# Editing an antibody against a Vibrio YqcC-like protein

The starting design was an antibody Fv, a pair of heavy and light variable domains, modelled against a YqcC-like domain-containing protein from Vibrio. All structures and effects on binding described here came from computer prediction, not from experiment.

Target: MPTQHQVSALLAQLETQMSALQLWQASSPSQAALSSEQPFAIDTLEPNEWLQWIFIVRINALIEQKQPLPTGFEILPYFEQVGKNQPEMETLLQTISQLDKAFTPC

Starting design: VH: EVKLEESGGGLVQPGGSLKLSCAASGFTSSNGDMSWVRQTPDKRLELVAATRGWGNKEYYPDSVKGRFTISRDRAKNTLYLQMSSLKSEDTAMYYCTRGGRSSGGYFEYWGQGTLVTVSA VL: DIVMTQSQKFMSTSVGDRVTVTCKASQNLGDHLAWYQQKPGQSPKGLIYSATKRASGVPDRFIGSGSGTDFTLTISNVQSGDLAEYFCQQDYNEPPTFGAGTKLELK

The two are predicted to dock like this:
Amino acid sequence: MPTQHQVSALLAQLETQMSALQLWQASSPSQAALSSEQPFAIDTLEPNEWLQWIFIVRINALIEQKQPLPTGFEILPYFEQVGKNQPEMETLLQTISQLDKAFTPC
Amino acid sequence: EVKLEESGGGLVQPGGSLKLSCAASGFTSSNGDMSWVRQTPDKRLELVAATRGWGNKEYYPDSVKGRFTISRDRAKNTLYLQMSSLKSEDTAMYYCTRGGRSSGGYFEYWGQGTLVTVSA
Amino acid sequence: DIVMTQSQKFMSTSVGDRVTVTCKASQNLGDHLAWYQQKPGQSPKGLIYSATKRASGVPDRFIGSGSGTDFTLTISNVQSGDLAEYFCQQDYNEPPTFGAGTKLELK
């Protein structure tokens, strides 16, 4: 059973790893790009942009608002597909796997 | 020291082909967006091909779609532009570019350029 | 495509002056606007991104401002090395597009 502390620590770890890989951005995508209705905003955002500007932002907002964290979703399959043949991504994918496990119902 | 170095430009006849190369060095990751931007003799700048870093999606404007192909060898840190069916309006300095800390299409890094001249 | 308009092709100035280069977009960009400097015989160099943020190594006398459709690059205390061509560029939508440039010359 994940706690808000456990999830917050994993998100901080994800930010650190993304920064080391030069995937963490200093400024946001356009409002048009952020407003995509496609899964993972696949039409307008790179995978790292979705992680930083959609996923991490939403989960941190829920934690700050003391709202229940969502369960029953997986993001790892998308990131494994896009990171295929990029061995430098392995540690990042492991953190994403831990996040998926944290969001799995007990 | 980050560096982008283009090569492969030259003089070609209309209808001809060229392949441009861009050697990237000094970057710590293979995940940066990379692009080819050209500058025509009247100094106008335009994007002619882009490839996204992680997702590998490609973009081409209509003026070159079907004639130019961008490709990337991540192991060699090299970007390519295969140009075919060249026209006189393709005469330009071709720059290799790479994004940085900004999202989208800010071109933080530029090479020195390689000149392509299309003339009978 | 988003059209970027730099209405002045040339601007004359003197060393020590303050000069303002303007750029207008055909639609709202938010802050998704960059400025580039190109000296004769050189490739373009990034100056400003996100409308106001200076690129690494750019002196504070280069000031980007504006949002939406109207943007400016202000160069205070102009130096001889600032005599170059300046291009704006939007990164709001694909394709990114550039203005036609404004060349800064000595009087």
């Amino acid at each position: 059973m994940p706690t808000q502390h456990q999830v917050s620590a994993l998100l901080a770890q994800l930010e650190t790893q993304m920064s080391a890989l030069q995937l963490w951005q200093a400024s946001s995508p356009s409002q048009a790009a952020l407003s995509s209705e496609q899964p993972f905003a696949i039409d307008t955002l790179e995978p790292n942009e979705w992680l930083q500007w959609i996923f991490i932002v939403r989960i941190n907002a829920l934690i700050e608002q003391k709202q229940p964290l969502p369960t029953g979703f997986e993001i790892l399959p998308y990131f494994e597909q896009v990171g295929k043949n990029q061995p430098e991504m392995e540690t990042l994918l492991q953190t994403i796997s831990q996040l998926d496990k944290a969001f799995t119902p007990c | 020291e980050v560096k982008l170095e283009e090569s492969g430009g030259g003089l070609v006849q209309p209808g001809g082909s060229l392949k441009l190369s861009c050697a990237a060095s000094g970057f710590t990751s293979s995940n940066g967006d990379m692009s080819w931007v050209r500058q025509t003799p009247d100094k106008r700048l335009e994007l002619v091909a882009a490839t996204r870093g992680w997702g590998n999606k490609e973009y081409y404007p209509d003026s070159v779609k079907g004639r130019f192909t961008i490709s990337r060898d991540r192991a060699k840190n090299t970007l390519y532009l295969q140009m075919s069916s060249l026209k006189s309006e393709d005469t330009a300095m071709y720059y290799c570019t790479r994004g940085g800390r900004s999202s989208g299409g800010y071109f933080e890094y530029w090479g020195q350029g390689t000149l392509v001249t299309v003339s009978a | 495509d988003i059209v970027m308009t730099q209405s002045q092709k040339f601007m004359s100035t003197s060393v020590g002056d303050r000069v303002t280069v303007t750029c207008k977009a055909s639609q709202n960009l938010g802050d998704h606007l960059a400025w580039y400097q190109q000296k004769p015989g050189q490739s373009p160099k990034g100056l400003i991104y996100s409308a106001t943020k200076r690129a690494s190594g750019v002196p504070d006398r280069f000031i980007g401002s504006g949002s939406g459709t109207d943007f400016t690059l202000t160069i205070s205390n102009v130096q001889s090395g600032d005599l170059a061509e300046y291009f704006c560029q939007q990164d709001y939508n694909e394709p990114p597009t550039f203005g036609a440039g404004t060349k800064l010359e000595l009087k």

Residues are numbered sequentially along each chain rather than by an antibody convention, and binder residues are labelled heavy or light.

Heavy W54, in CDR-H2, sat in a largely hydrophobic patch formed by target L23, P47, N48, F79, V82, G83, M89 and L92. Nearby, heavy R52 lay against target E46, while CDR-H1 hydrogen-bonded to target L21, Q22 and E88. CDR-H3 and the light chain met the target loop running from A26 to S30. Each mutant was made from the best design so far, the incumbent, and compared with it.

## 1. Heavy G55Y, heavy S102D and light Y92W

The backbone of heavy G55 hydrogen-bonded to target E46, heavy S102 grazed target S27, and light Y92 rested on target S30. The mutant came out far behind in the prediction, and the starting design stayed. The model could not place it reliably. Tyrosine may have crowded the turn beside heavy W54, but any of the edits could have been responsible.

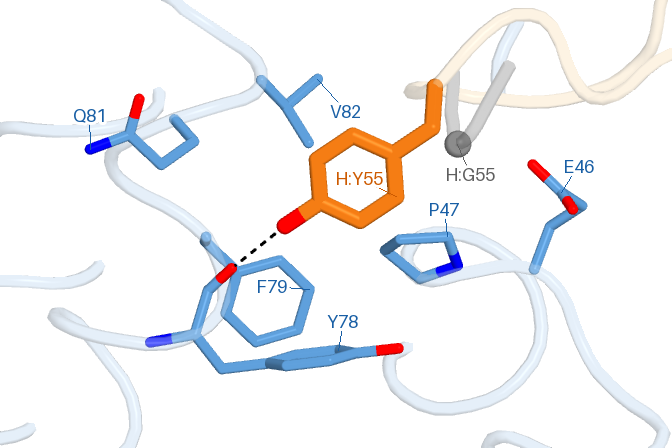
Heavy G55Y near target E46, P47, Y78 and V82, with old side chains gray, new ones orange and target residues blue in the close-ups. Only one of the repeated predictions is pictured each time, with dashes for its possible hydrogen bonds; the discussion ignores those that don't recur across predictions.

## 2. Heavy K57R

Heavy K57, in CDR-H2, donated a hydrogen bond to the backbone of target I42. The mutant scored about level with the incumbent and was not adopted. Arginine kept that bond and added a salt bridge to target E46, but heavy S30 and N31 lost hydrogen bonds to target E88. Gain and loss may have cancelled.

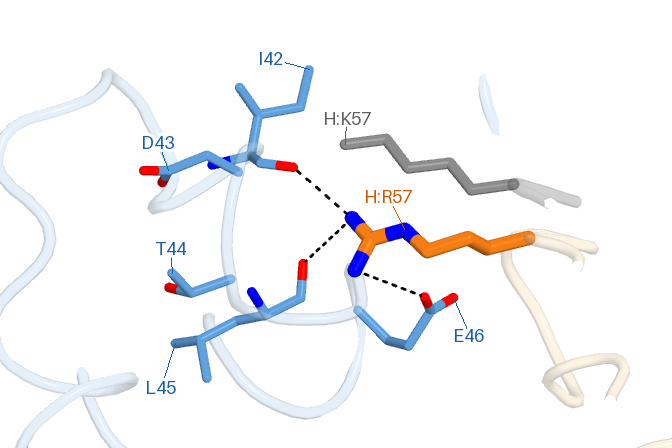
Heavy K57R beside target I42 through E46.

## 3. Heavy N31A, heavy G32I and light G30E

Heavy N31 touched target L23 and M89 and hydrogen-bonded to target E88; neither glycine made a steady contact. The modelled interface improved, and this mutant became the incumbent.

Heavy A31 only skimmed the target, but heavy I32 settled against target Q22. Light E30, in CDR-L1, lay on target S30 and Q31 and hydrogen-bonded to the latter's backbone. CDR-H2 also shifted its contacts, with heavy W54 reaching target L51 and heavy G53 bonding to target Q86. Giving the two glycine positions side chains plausibly helped, though no edit was tested alone.

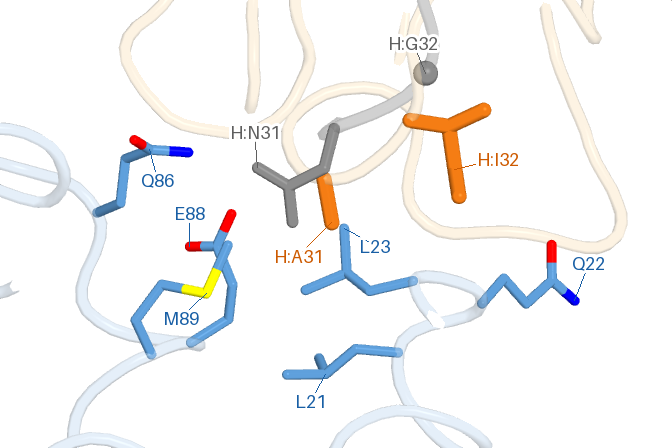
Heavy N31A and G32I near target L21, Q22, L23, E88 and M89.

## 4. Heavy R52Y

In the incumbent, heavy R52 lay against target E46 and formed a salt bridge with it. The mutant was a poorer predicted binder and was dropped. Tyrosine still touched the glutamate, but the salt bridge was gone and heavy D33 now sat close to target E46. An aromatic ring probably suited this spot poorly, especially with two acids brought together.

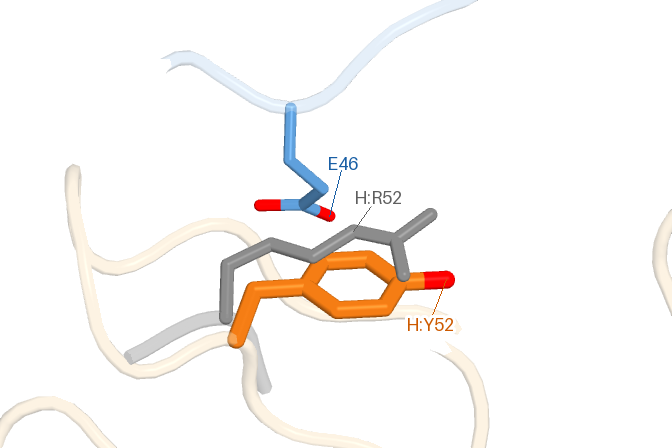
Heavy R52Y beside target E46.

## 5. Heavy R101K and light Y92R

Heavy R101, in CDR-H3, hydrogen-bonded through its backbone to target Q25, and light Y92, in CDR-L3, touched target S30. This mutant scored far below the incumbent, which was retained. No dependable binding geometry emerged, so contacts could not show whether the shorter basic side chain or the replacement of a ring with a charge mattered more.

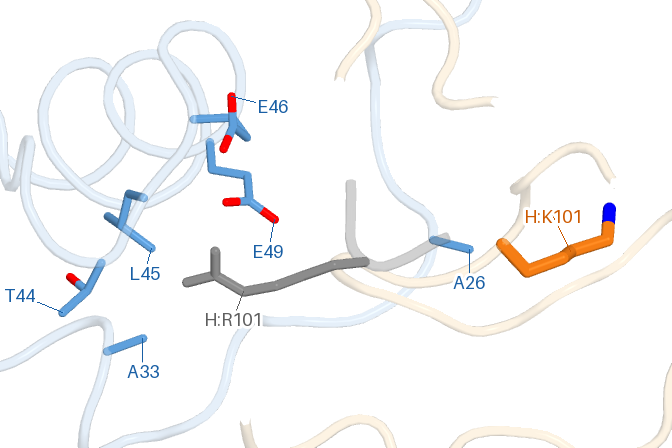
Heavy R101K, overlaid on the earlier design's pose, near target A26, E46 and E49.

## 6. Heavy G55M and light E30H

The backbone of heavy G55 bonded to target V82 and Q86, while light E30 engaged target S30 and Q31. The modelled interface deteriorated sharply, and both edits were discarded. The mutant's placement was uncertain. Glycine allows backbone shapes that other residues resist, so methionine may have disturbed the turn, although losing the glutamate could also have hurt.

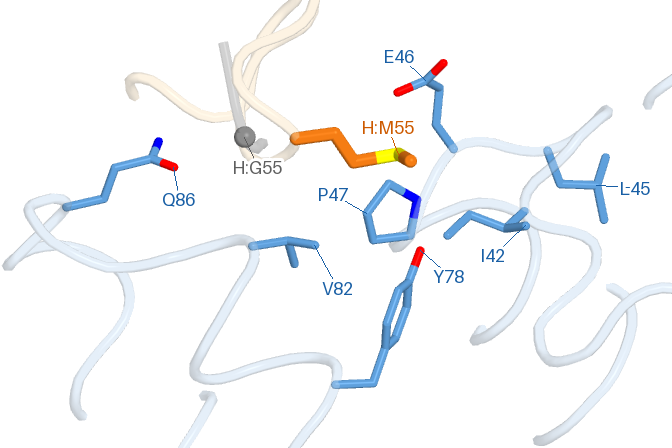
Heavy G55M, overlaid on the earlier design's pose, near target E46, P47, V82 and Q86.

## 7. Heavy I32G, heavy G53L and heavy S103T

Heavy I32 rested on target Q22, the backbone of heavy G53 bonded to target Q86, and heavy S103 brushed target Q25. The mutant fell behind in the prediction and was set aside. Heavy G32 and T103 made no lasting contacts. Heavy L53 met target L23 and N48, while heavy W54 lost target N48 and L51, suggesting that leucine competed with tryptophan for the patch.

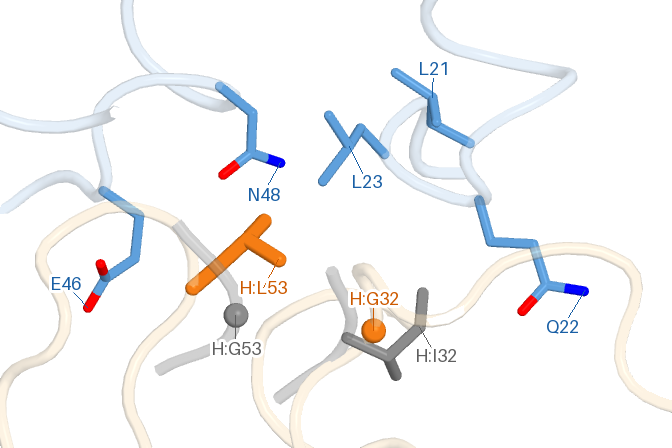
Heavy G53L and I32G near target Q22, L23 and N48.

## 8. Heavy R52G and heavy S102I

Heavy R52 paired with target E46, and heavy S102 only grazed target Q25. Predicted binding was essentially unchanged, so the incumbent stood. Glycine scarcely reached target E46, and isoleucine found no steady partner. Heavy W54 lost target L23 and L51, while heavy T28 gained contacts with target A20 and Q22, perhaps compensating. The salt bridge from heavy position 52 therefore seemed dispensable.

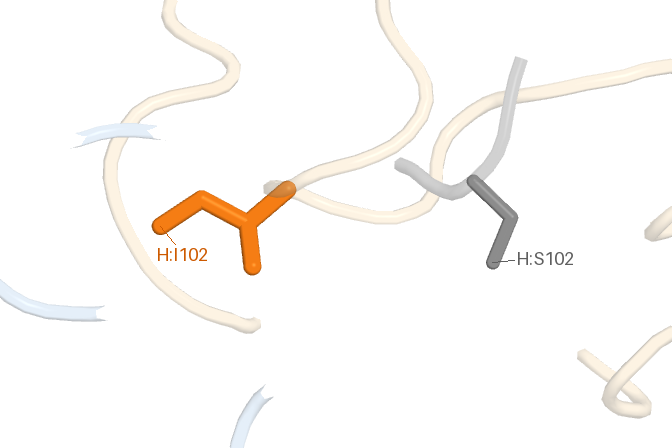
Heavy S102I, with the old binder overlaid on the new pose and no target residue close enough to draw.

## 9. Heavy R52K and heavy K57R

Heavy R52 held the salt bridge to target E46, whereas heavy K57 no longer had a steady contact. The mutant came out ahead in the prediction and became the incumbent. Heavy K52 still lay against target E46, and heavy R57 took over the salt bridge. Since heavy K57R alone had made no difference in the starting design, the benefit probably depended on the lysine or on the edits adopted in between.

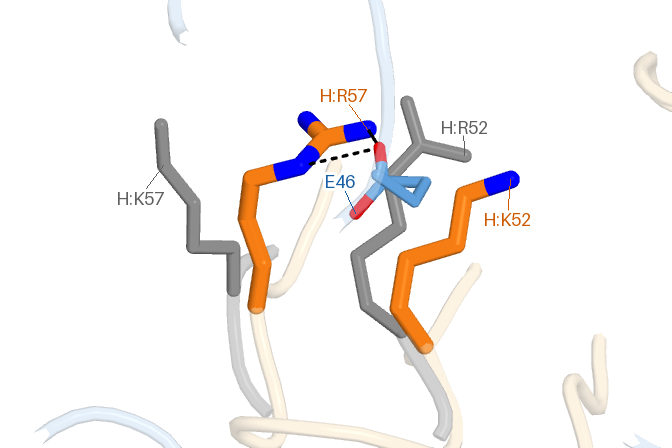
Heavy R52K and K57R around target E46.

## 10. Heavy G104P

Heavy G104, in CDR-H3, had no consistent contact with the target. The mutant scored below the incumbent, and glycine was kept. Proline touched target Q25 and heavy S102 gained a backbone bond to target S27, but heavy S103 left target P29. The rigid ring likely reshaped the loop at a cost that the new contacts did not repay.

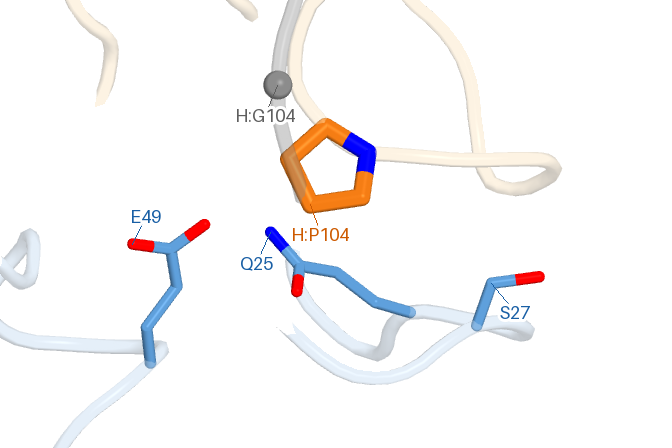
Heavy G104P near target Q25, S27 and E49.

## 11. Heavy G55Y and heavy S103K

Heavy G55 offered a backbone hydrogen bond to target Q86, and heavy S103 lay on target P29. The modelled interface deteriorated, leaving the incumbent in place.

Tyrosine contacted target I42, P47, Y78 and V82 and hydrogen-bonded to target Y78, while lysine only skimmed target S27 and S28. Meanwhile heavy I32 lost target Q22, heavy G53 lost target Q86, and heavy W54 lost target L23. The ring may have gained its contacts by displacing its neighbours.

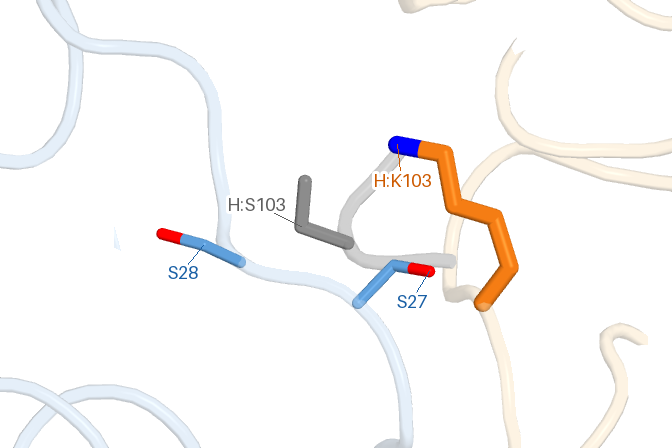
Heavy S103K near target S27 and S28, with the old binder overlaid on the new pose.

## 12. Heavy R57F, heavy R101S and light Y92I

Heavy R57 formed the salt bridge to target E46, heavy R101 bonded backbone to backbone with target A26, and light Y92 touched target S30. The result was a poorer predicted binder and was not carried forward. Serine and isoleucine preserved their predecessors' contacts, but phenylalanine found no partner, and heavy W54 lost target L51. Removing the charge pair was a plausible cause, though it was not isolated.

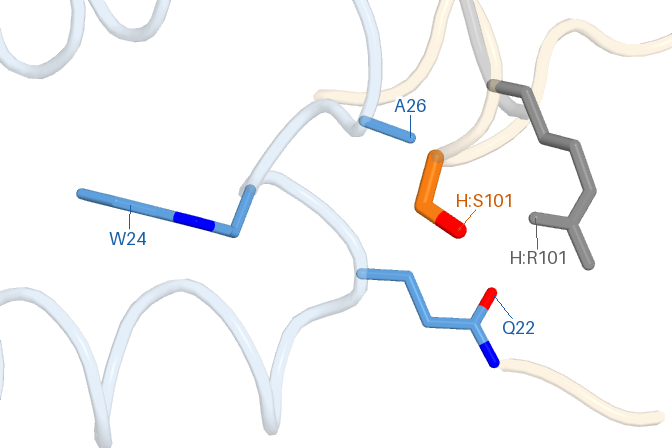
Heavy R101S near target Q22, W24 and A26.

## 13. Heavy N56D and heavy S102D

Both original residues were marginal: heavy N56 brushed target Q86, and heavy S102 brushed target Q25 and S27. The mutant scored below the incumbent and was rejected. Heavy D56 grazed target N85 and heavy D102 met target A26, but heavy R101 lost its bond to target A26 and heavy S103 left target P29. CDR-H3 may have been unsettled, and extra negative charge may have suited this acid-bearing face poorly.

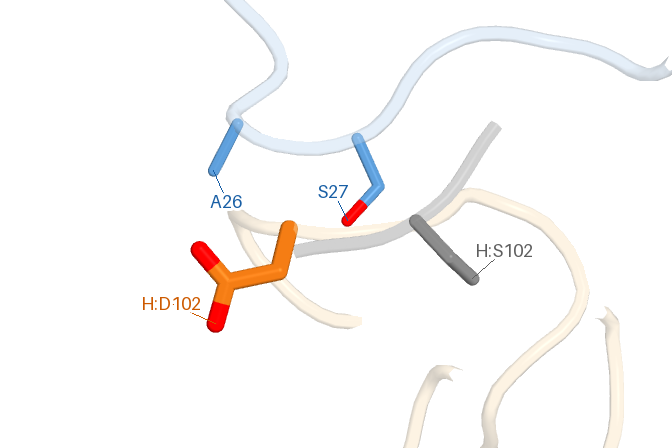
Heavy S102D beside target A26 and S27.

## 14. Heavy G55K, light S50T and light Y92F

Heavy G55 bonded to target Q86, light S50 in CDR-L2 bonded to target S27, and light Y92 rested on target S30. The prediction put this mutant far behind, and the incumbent remained. Both light-chain replacements kept the old contacts. Lysine reached target I42 and P47, but heavy K52, G53 and W54 lost target E46, Q86 and L51, respectively. This again suggested that a large side chain at heavy position 55 disrupted CDR-H2.

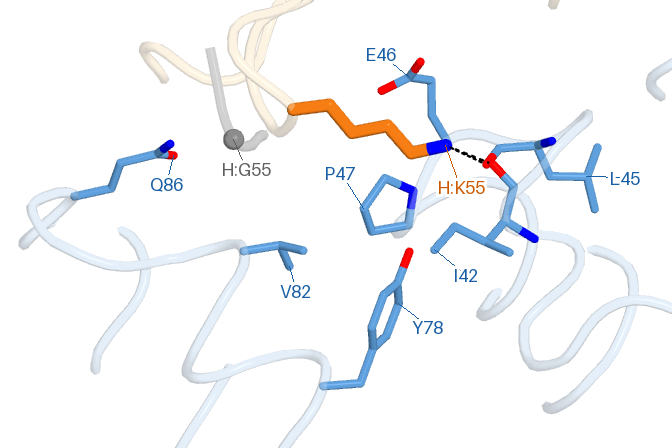
Heavy G55K near target I42, E46, P47 and Q86.

## 15. Heavy K52F, heavy R57Q and heavy S102L

Heavy K52 and R57 both engaged target E46, while heavy S102 lightly touched target Q25 and S27. The modelled interface deteriorated, and none of the edits was kept. Phenylalanine still met target E46, but glutamine and leucine had no steady contacts. New CDR-H1 bonds to target L21 and Q22 apparently could not offset removing both positive charges from beside the glutamate.

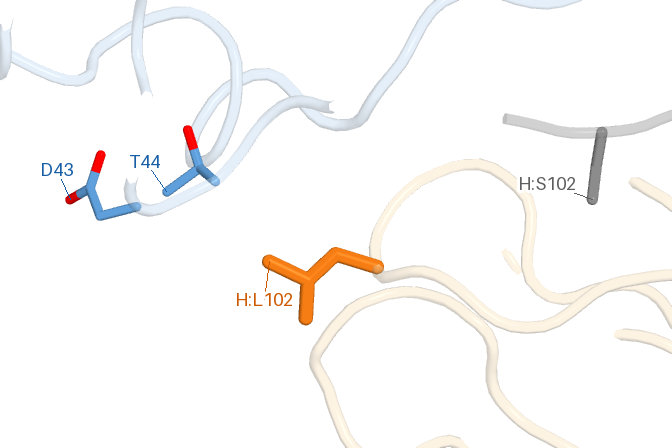
Heavy S102L near target D43 and T44, with the old binder overlaid on the new pose.

## 16. Heavy N56G

Heavy N56, in CDR-H2, made only glancing contact with target Q86. The mutant was a better predicted binder and became the incumbent. Glycine made no steady contact, so contacts did not explain the gain. It may have eased strain in the turn carrying heavy W54.

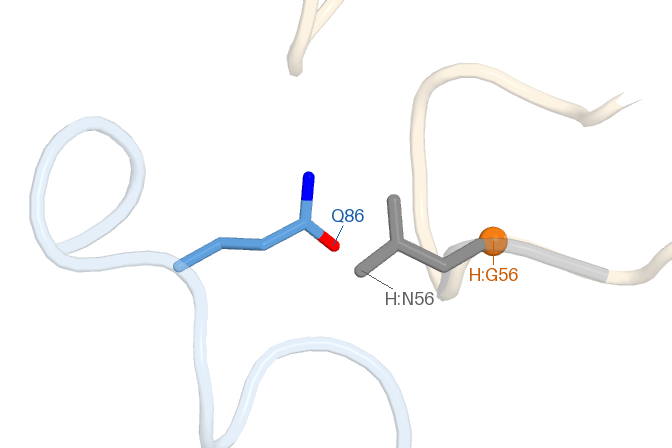
Heavy N56G near target Q86.

## The final design and what the target favors

Mutant 16 was the best overall, carrying heavy N31A, G32I, R52K, N56G and K57R, plus light G30E. It came out far ahead of the start in the prediction, although its modelled interface was only moderately confident.

Final design: VH: EVKLEESGGGLVQPGGSLKLSCAASGFTSSAIDMSWVRQTPDKRLELVAATKGWGGREYYPDSVKGRFTISRDRAKNTLYLQMSSLKSEDTAMYYCTRGGRSSGGYFEYWGQGTLVTVSA VL: DIVMTQSQKFMSTSVGDRVTVTCKASQNLEDHLAWYQQKPGQSPKGLIYSATKRASGVPDRFIGSGSGTDFTLTISNVQSGDLAEYFCQQDYNEPPTFGAGTKLELK

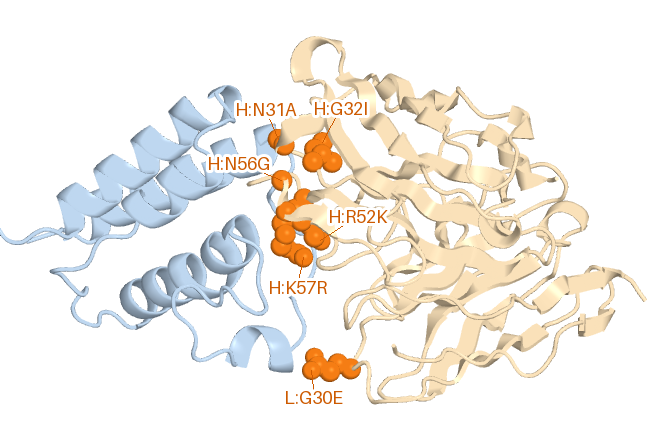
The final complex, with the target pale blue, the binder pale orange and side chains that differ from the start as orange spheres.

The predictions favored designs that kept heavy W54 seated among target L23, P47, L51, F79, V82, M89 and L92, although the tryptophan itself was never varied. Around it they favored glycines at heavy 53, 55 and 56, with the first two bonding through their backbones to target Q86. Target E46 was best served by lysine at heavy 52 and arginine at heavy 57.

At the edges, the preferred combination placed small heavy A31 on target L21, hydrophobic heavy I32 on target Q22, and light E30 against target S30 through A32. Heavy S30 supplied a hydroxyl to target E88. Heavy R101 and S103, with light H32, S50 and Y92, held the target's A26 to S30 loop through hydrogen bonds and close contact.

The predictions disfavored an aromatic ring at heavy 52 and proline at heavy 104. Mutants with bulk at heavy 53 or 55, an uncharged heavy 57, aspartate at heavy 102 or a replacement for light Y92 also fell behind, though always alongside other edits. New contacts tended not to pay when they disturbed those already holding the loops in place.